User: The target is a CinA family protein from Acinetobacter, possibly a single domain: MFNKCCELLAKEKIKIAFFESASAGYLAYRFSLSPYSGDILIGSLVSYDLRVKENTLHISEELIEKYTAESMQVTVEMINKGKELLHADGFVAPVSYTHLRAHETD

The starting binder is a nanobody: EVQLVESGGGTVQPGGSLRLSCEVSGTGFRILSMGWDRQAPGKQRELVATIYSGGGIKYADSVKGRFAISRDKDKNTVYLEMNNLKPEDTAVYYCDVIRYYDREKVIHFSWGQGTQVTVSS

The two are predicted to dock like this:
């Protein structure tokens, strides 16, 4: 799975960055193991602690309270704010569900 | 996999109008949002407008009341109608899309190649 994705990105000359939270850099690490990583991986930002989301990425406290820190909605906002800090051709963020709210809208 | 095809850029005089469009093609994902960013010479790329799959719309303060974003969900096409254009709106405009890949549980963001908009007196 990862190697096929990395091969396709390298073929298209697409450079990417990751935005992670609870995964703590695991996705970027796995990606770095690919033989294609030197051609495609720009870097990653790990916003593990809530203060990184609020103070560094400037994600609103209201949004985080409404949807939770690991929600799809906050993850989309991590990308929209973080793309101003990391310059790449594209961005990837893993989606994690929280214990109580992951299934309410799906 | 995903392809973004932008069109509609050009040169207009101040006060003029342009309509940008961007068609998104590909399979294996669900679109979460579509939008437009712009980058003027010597400046950072900035968000102009976003339309979310649920219908929510967001605009940058500098374009509110002048620009309108819309989407044709049947064609996965997003439009930006730009009215009362000013020299400050001169930039390369990039279509952006946020996609969810359910198998991989990941969200992807990417831009198109961009289309030039020039507003000159």
């Amino acid at each position: 799975m990862f190697n096929k994705c990395c091969e396709l990105l390298a073929k298209e000359k697409i450079k990417i960055a990751f935005f992670e939270s609870a995964s703590a850099g695991y996705l970027a690490y796995r990606f770095s193991l690919s033989p294609y990583s030197g051609d495609i991986l720009i870097g990653s930002l790990v916003s593990y602690d809530l203060r990184v989301k609020e103070n560094t990425l400037h994600i609103s406290e209201e949004l985080i309270e409404k949807y939770t820190a690991e929600s799809m909605q906050v993850t989309v906002e991590m990308i929209n704010k973080g793309k101003e800090l990391l310059h790449a051709d594209g961005f990837v963020a893993p989606v994690s569900y929280t214990h109580l709210r992951a299934h309410e809208t799906d | 996999e995903v392809q973004l095809v932008e069109s509609g850029g050009g040169t207009v005089q101040p006060g003029g109008s342009l309509r940008l469009s961007c068609e998104v093609s590909g399979t294996g994902f669900r679109i979460l949002s579509m939008g437009w960013d712009r980058q003027a010479p010597g400046k950072q790329r900035e968000l102009v407008a976003t339309i979310y799959s649920g219908g929510g719309i967001k605009y940058a303060d500098s374009v509110k009341g002048r620009f309108a974003i819309s989407r044709d969900k049947d064609k996965n096409t997003v439009y930006l109608e730009m009215n009362n254009l000013k020299p400050e709106d001169t930039a390369v405009y990039y279509c952006d899309v946020i996609r969810y890949y359910d198998r991989e549980k990941v969200i992807h963001f990417s831009w198109g190649q961009g289309t030039q908009v020039t507003v000159s007196s």

Where do they meet?

Advisor: Numbering each chain sequentially, the binder's CDR3 forms backbone hydrogen bonds with target F91, A93 and V95, along a strand and the following loop. Its side chains also reach a helical face bearing target M72, V76, I79 and K83. All structures and binding effects here are computed estimates, untested by experiment.

User: Binder S110 in CDR3 grazes target D89. What does S110→G do?

Advisor: It is predicted to be damaging. The variant has no reliable modelled pose, and such a faint original contact does not explain why.

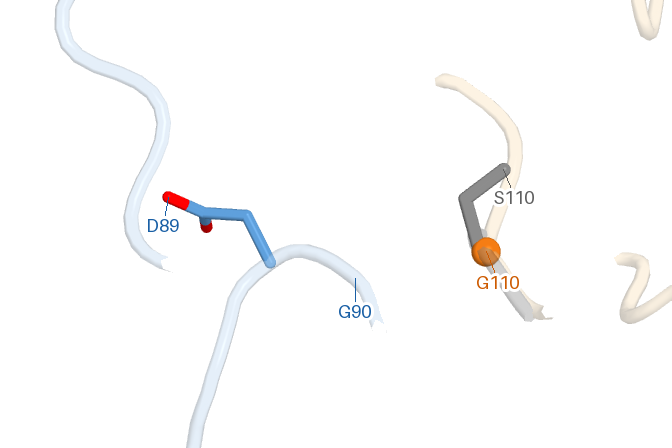
S110→G near target D89 and G90, with the old side chain gray, the new one orange and target residues blue. These views use one predicted model apiece and draw its polar contacts as dashes; the discussion ignores those that don't recur across predictions.

User: What about Y52→R/V106→W? Y52 in CDR2 brushes target N80, and V106 in CDR3 rests on target V92.

Advisor: The pair ranks about level with the start. R52 finds no lasting partner, while W106 reaches target L27 as well as V92, without net benefit.

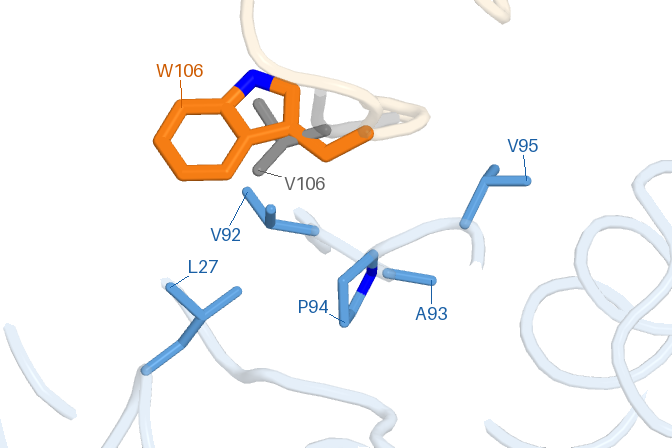
V106→W beside target L27 and V92.

User: F109 in CDR3 lies against target I79, K83 and F91, with a backbone hydrogen bond to F91. How does F109→M fare?

Advisor: It ranks higher and becomes the best design so far. M109 keeps those contacts. Binder Y52 now meets target V76 and hydrogen-bonds to E77, and binder D96 forms a salt bridge with target K83. Flexible methionine may fit here more easily than a rigid ring.

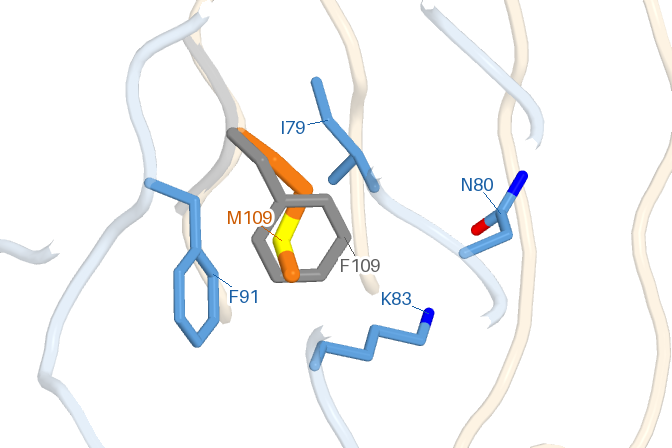
F109→M among target I79, K83 and F91.

User: With M109 in place, what about I98→Y? This CDR3 isoleucine touches target V76 and I79.

Advisor: The ranking hardly moves. Y98 touches the same residues. Binder V106 and I107 gain contacts, perhaps offset by losses that include binder D37's salt bridge with target K83.

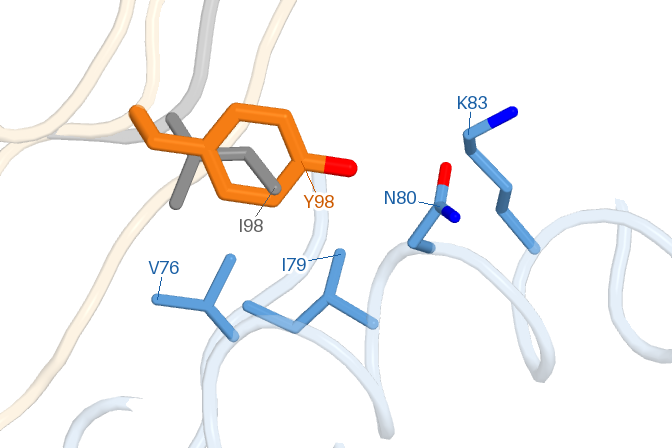
I98→Y beside target V76 and I79.

User: Y52 now contacts target V76 and E77. What happens with Y52→G?

Advisor: It is predicted to be tolerated, with no gain. Glycine gives up both contacts, suggesting they contribute little.

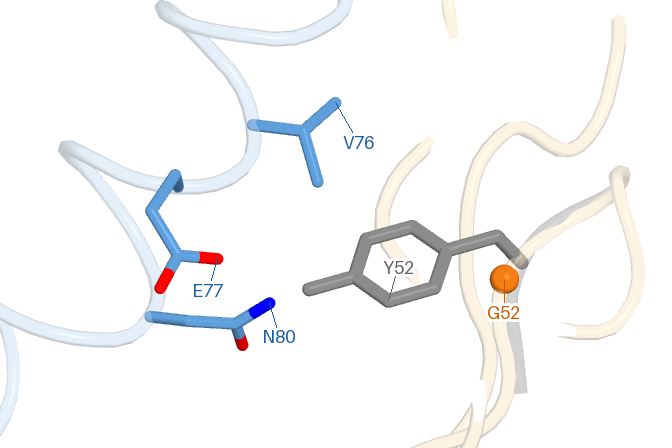
Y52→G near target V76, E77 and N80.

User: And M109→A, where methionine touches target I79, K83 and F91?

Advisor: That variant ranks lower. Alanine keeps the backbone bond and contact with target F91 but falls short of I79 and K83, probably leaving the space underfilled.

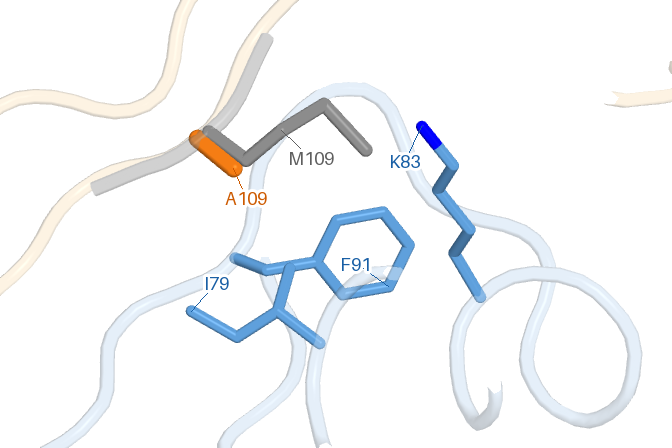
M109→A with target I79, K83 and F91.

User: What about I98→L/Y100→Q in CDR3? I98 touches target V76 and I79, and Y100 covers target M72 and V95.

Advisor: Together they are predicted to be damaging. L98 keeps its partners, but Q100 only skims target M72, and binder H108 leaves target V92. Despite new contacts elsewhere, losing aromatic cover over a nonpolar patch may be the cost, though neither mutation is isolated.

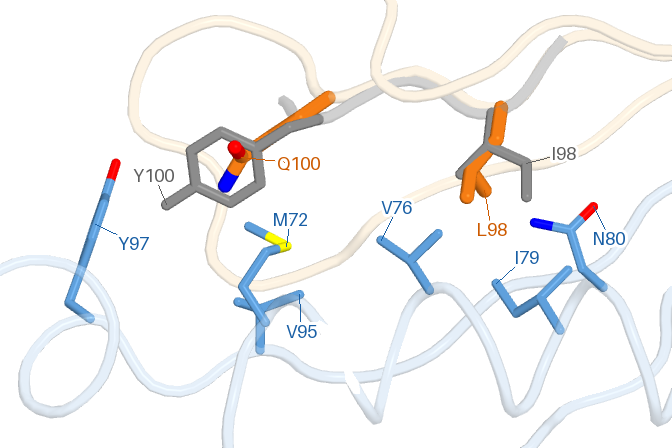
I98→L/Y100→Q near target M72, V76, I79 and V95.

User: D96 in CDR3 pairs with target K83. What does D96→N do?

Advisor: The ranking is essentially unchanged. Neutral asparagine has no persistent target contact, so this salt bridge appears dispensable.

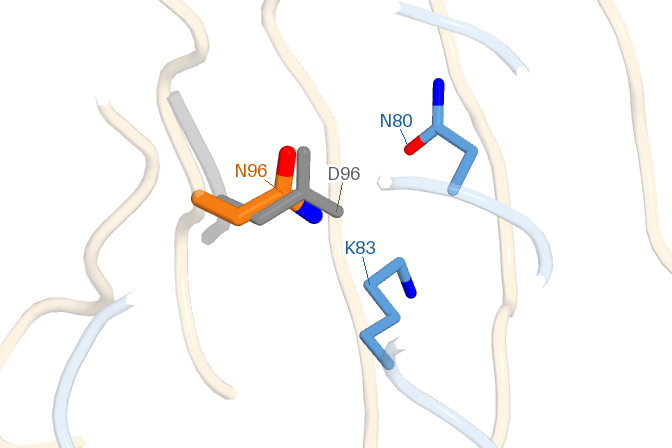
D96→N near target N80 and K83.

User: G54 in CDR2 has no regular contact with the target. What about G54→W?

Advisor: This mutation is predicted to be advantageous and joins M109 in the best design so far. W54 lies against target Q73 and V76, and binder K105 gains contact with target H99. The broad ring probably covers helix surface that glycine leaves exposed.

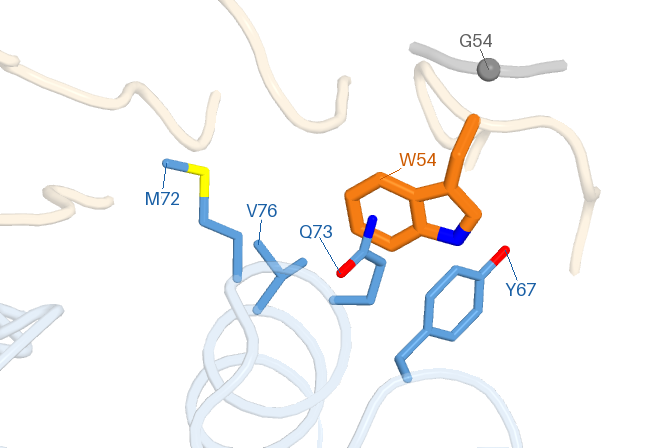
G54→W beside target Q73 and V76.

User: I107 in CDR3 touches target T75, I79 and V95, and its backbone bonds to A93. How does I107→V compare?

Advisor: It ranks about the same. Valine loses target V95 but keeps the rest, so a slightly smaller hydrophobic side chain seems sufficient.

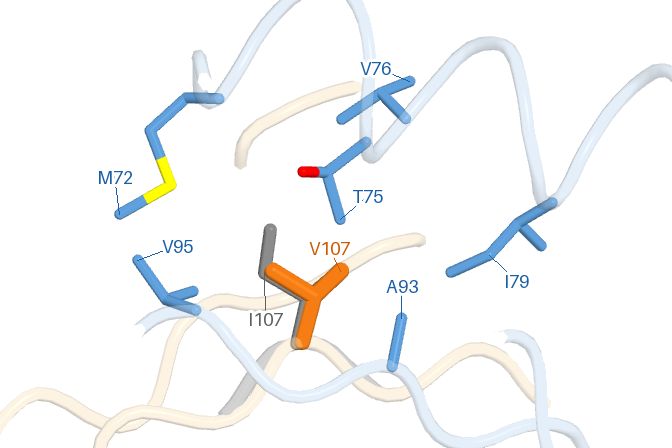
I107→V among target T75, I79, A93 and V95.

User: And I107→R, replacing that same isoleucine?

Advisor: It is predicted to be severely damaging, and no dependable pose emerges. A long, charged side chain probably cannot settle into this largely nonpolar spot.

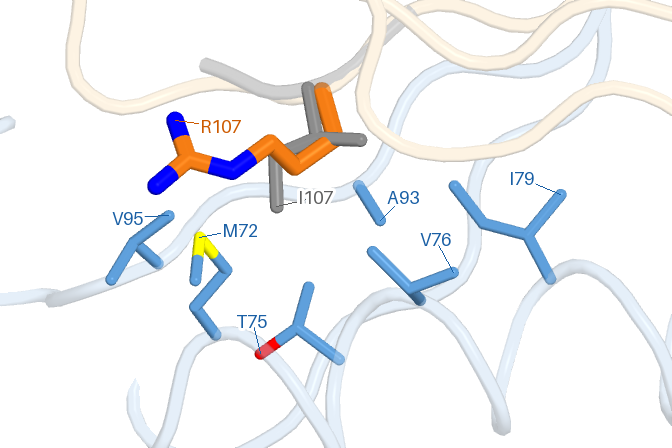
I107→R with target T75, I79, A93 and V95.

User: S110 still grazes target D89. What does S110→G do alongside W54 and M109?

Advisor: Here it is predicted to be tolerated, though no better. G110 lightly touches target D89 and G90. The contrast with the earlier result suggests that the effect depends on the rest of the binder.

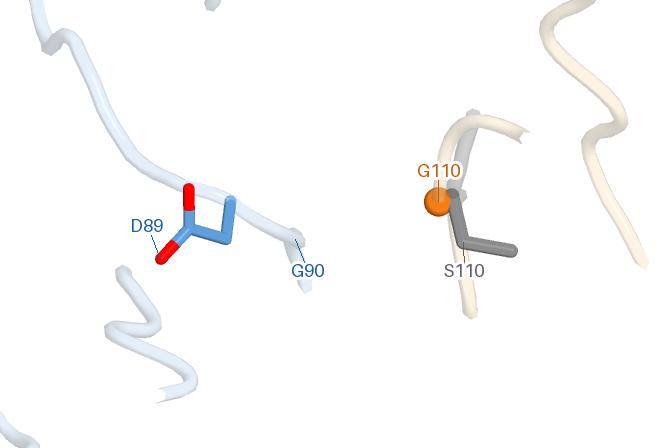
S110→G beside target D89 and G90.

User: What about M109→Y, at the contact with target I79, K83 and F91?

Advisor: It ranks far lower. Tyrosine keeps those contacts and adds a hydrogen bond to target K83, while binder W111 reaches target A88. The contacts do not explain the drop, though the rigid ring may fit poorly.

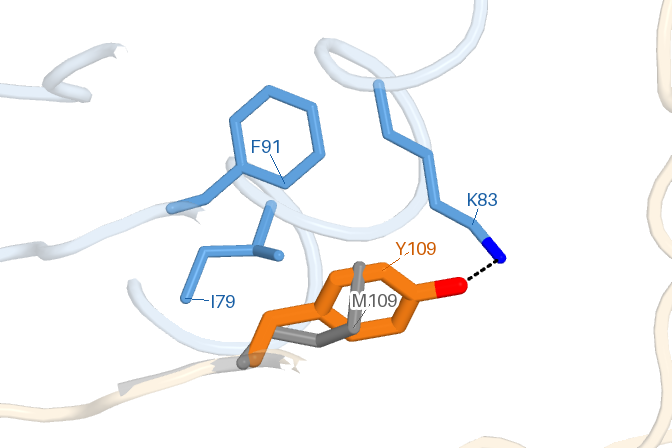
M109→Y among target I79, K83 and F91.

User: How does I98→F/H108→Q fare? I98 touches target V76 and I79, and H108 in CDR3 rests on target V92.

Advisor: The pair ranks higher, and both mutations enter the best design so far. F98 extends to target N80 while keeping V76 and I79, and Q108 stays on V92. Binder Y52's firm contacts and D96's salt bridge disappear. Wider helix coverage may help, but tyrosine at 98 brings no gain, and neither mutation can be credited alone.

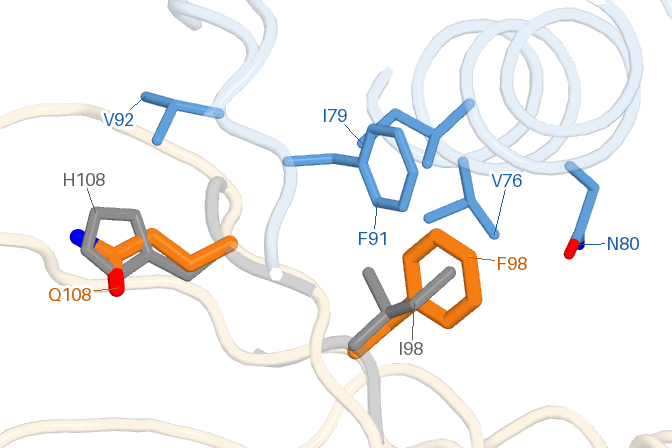
I98→F/H108→Q with target V76, I79, N80 and V92.

User: In this design M109 touches target K83 and F91. What does M109→Y do now?

Advisor: The variant ranks lower. Y109 adds target I79, but binder I107 shifts from I79 to V76, and binder W111 trades target K83 for D89. The ring may displace its neighbours.

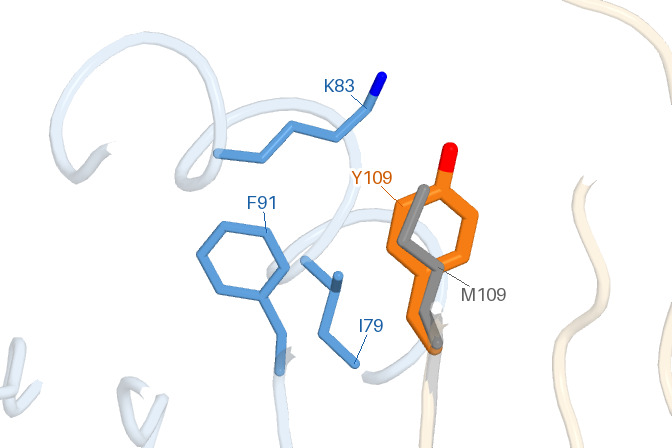
M109→Y near target I79, K83 and F91.

User: And Y52→S/M109→F? Y52 now only skims target V76, E77 and N80, while M109 contacts target K83 and F91.

Advisor: This combination is predicted to be damaging. S52 has no stable partner, and F109 adds target I79. Binder L32 leaves target V76, and the salt bridges from binder D37 and K58 to target K83 and E77 are lost, suggesting a less favorable seating.

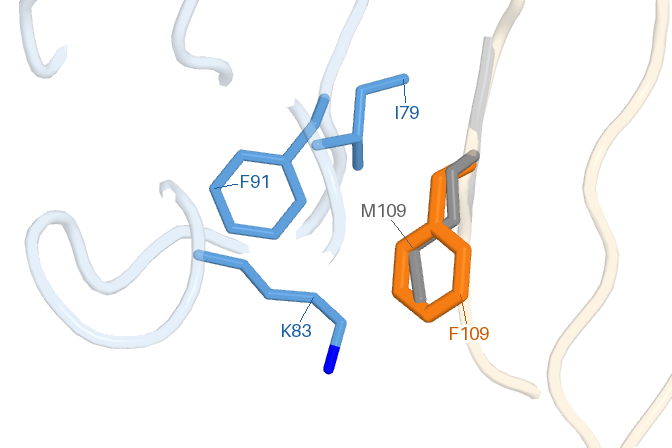
M109→F among target I79, K83 and F91.

User: What about Y52→S alone, replacing that lightly touching tyrosine?

Advisor: It ranks level with the best design so far. Serine again makes no lasting contact, which points to F109 as the likely cause of the pair's decline.

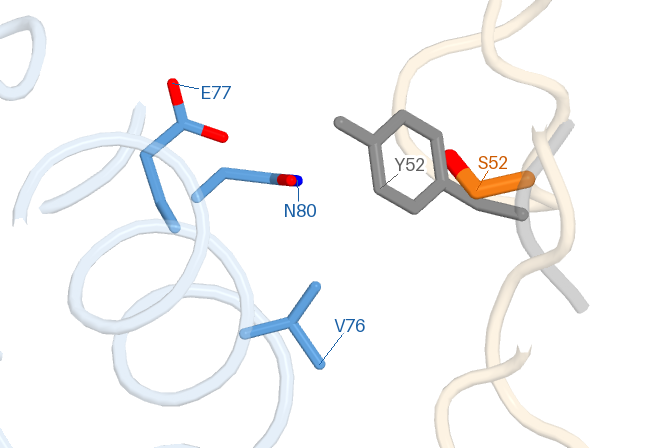
Y52→S near target V76, E77 and N80.

User: Which design comes out best overall?

Advisor: The one carrying G54→W/I98→F/H108→Q/F109→M. It ranks far higher than the start, with moderate confidence in its predicted interface.

Its sequence is: EVQLVESGGGTVQPGGSLRLSCEVSGTGFRILSMGWDRQAPGKQRELVATIYSWGGIKYADSVKGRFAISRDKDKNTVYLEMNNLKPEDTAVYYCDVFRYYDREKVIQMSWGQGTQVTVSS

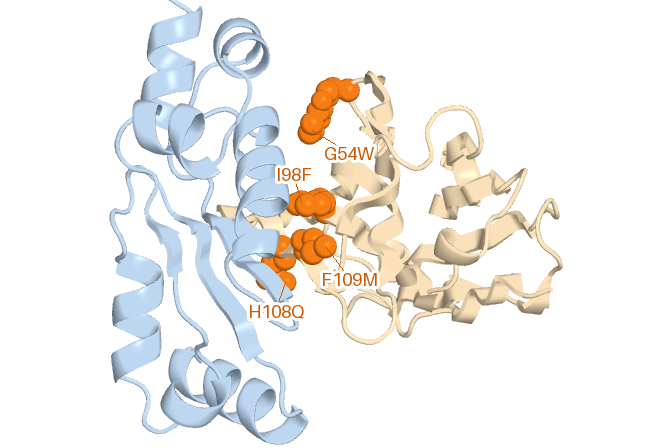
The final complex, with the target pale blue, the binder pale orange and side chains that differ from the start as orange spheres.

User: What does this target want from a binder?

Advisor: The predictions favor a CDR3 whose backbone at 105, 107 and 109 bonds to target V95, A93 and F91, with nonpolar side chains covering the neighbouring helix. Binder 107 suits isoleucine or valine. At 109, against target K83 and F91, methionine is preferred, and tryptophan at 54 adds useful coverage of target Q73 and V76.

Binder F98 over target V76, I79 and N80 is favored together with Q108. Keeping Y100 over target M72 and V95 looks prudent, though that evidence also comes from paired mutations. Binder D37 and K58 retain salt bridges to target K83 and E77 but are never varied, while the side chains at 52 and 96 appear to matter little.

The predictions argue against arginine at binder 107 and against alanine or the rings of phenylalanine and tyrosine at 109, and glycine at 110 carries risk without gain.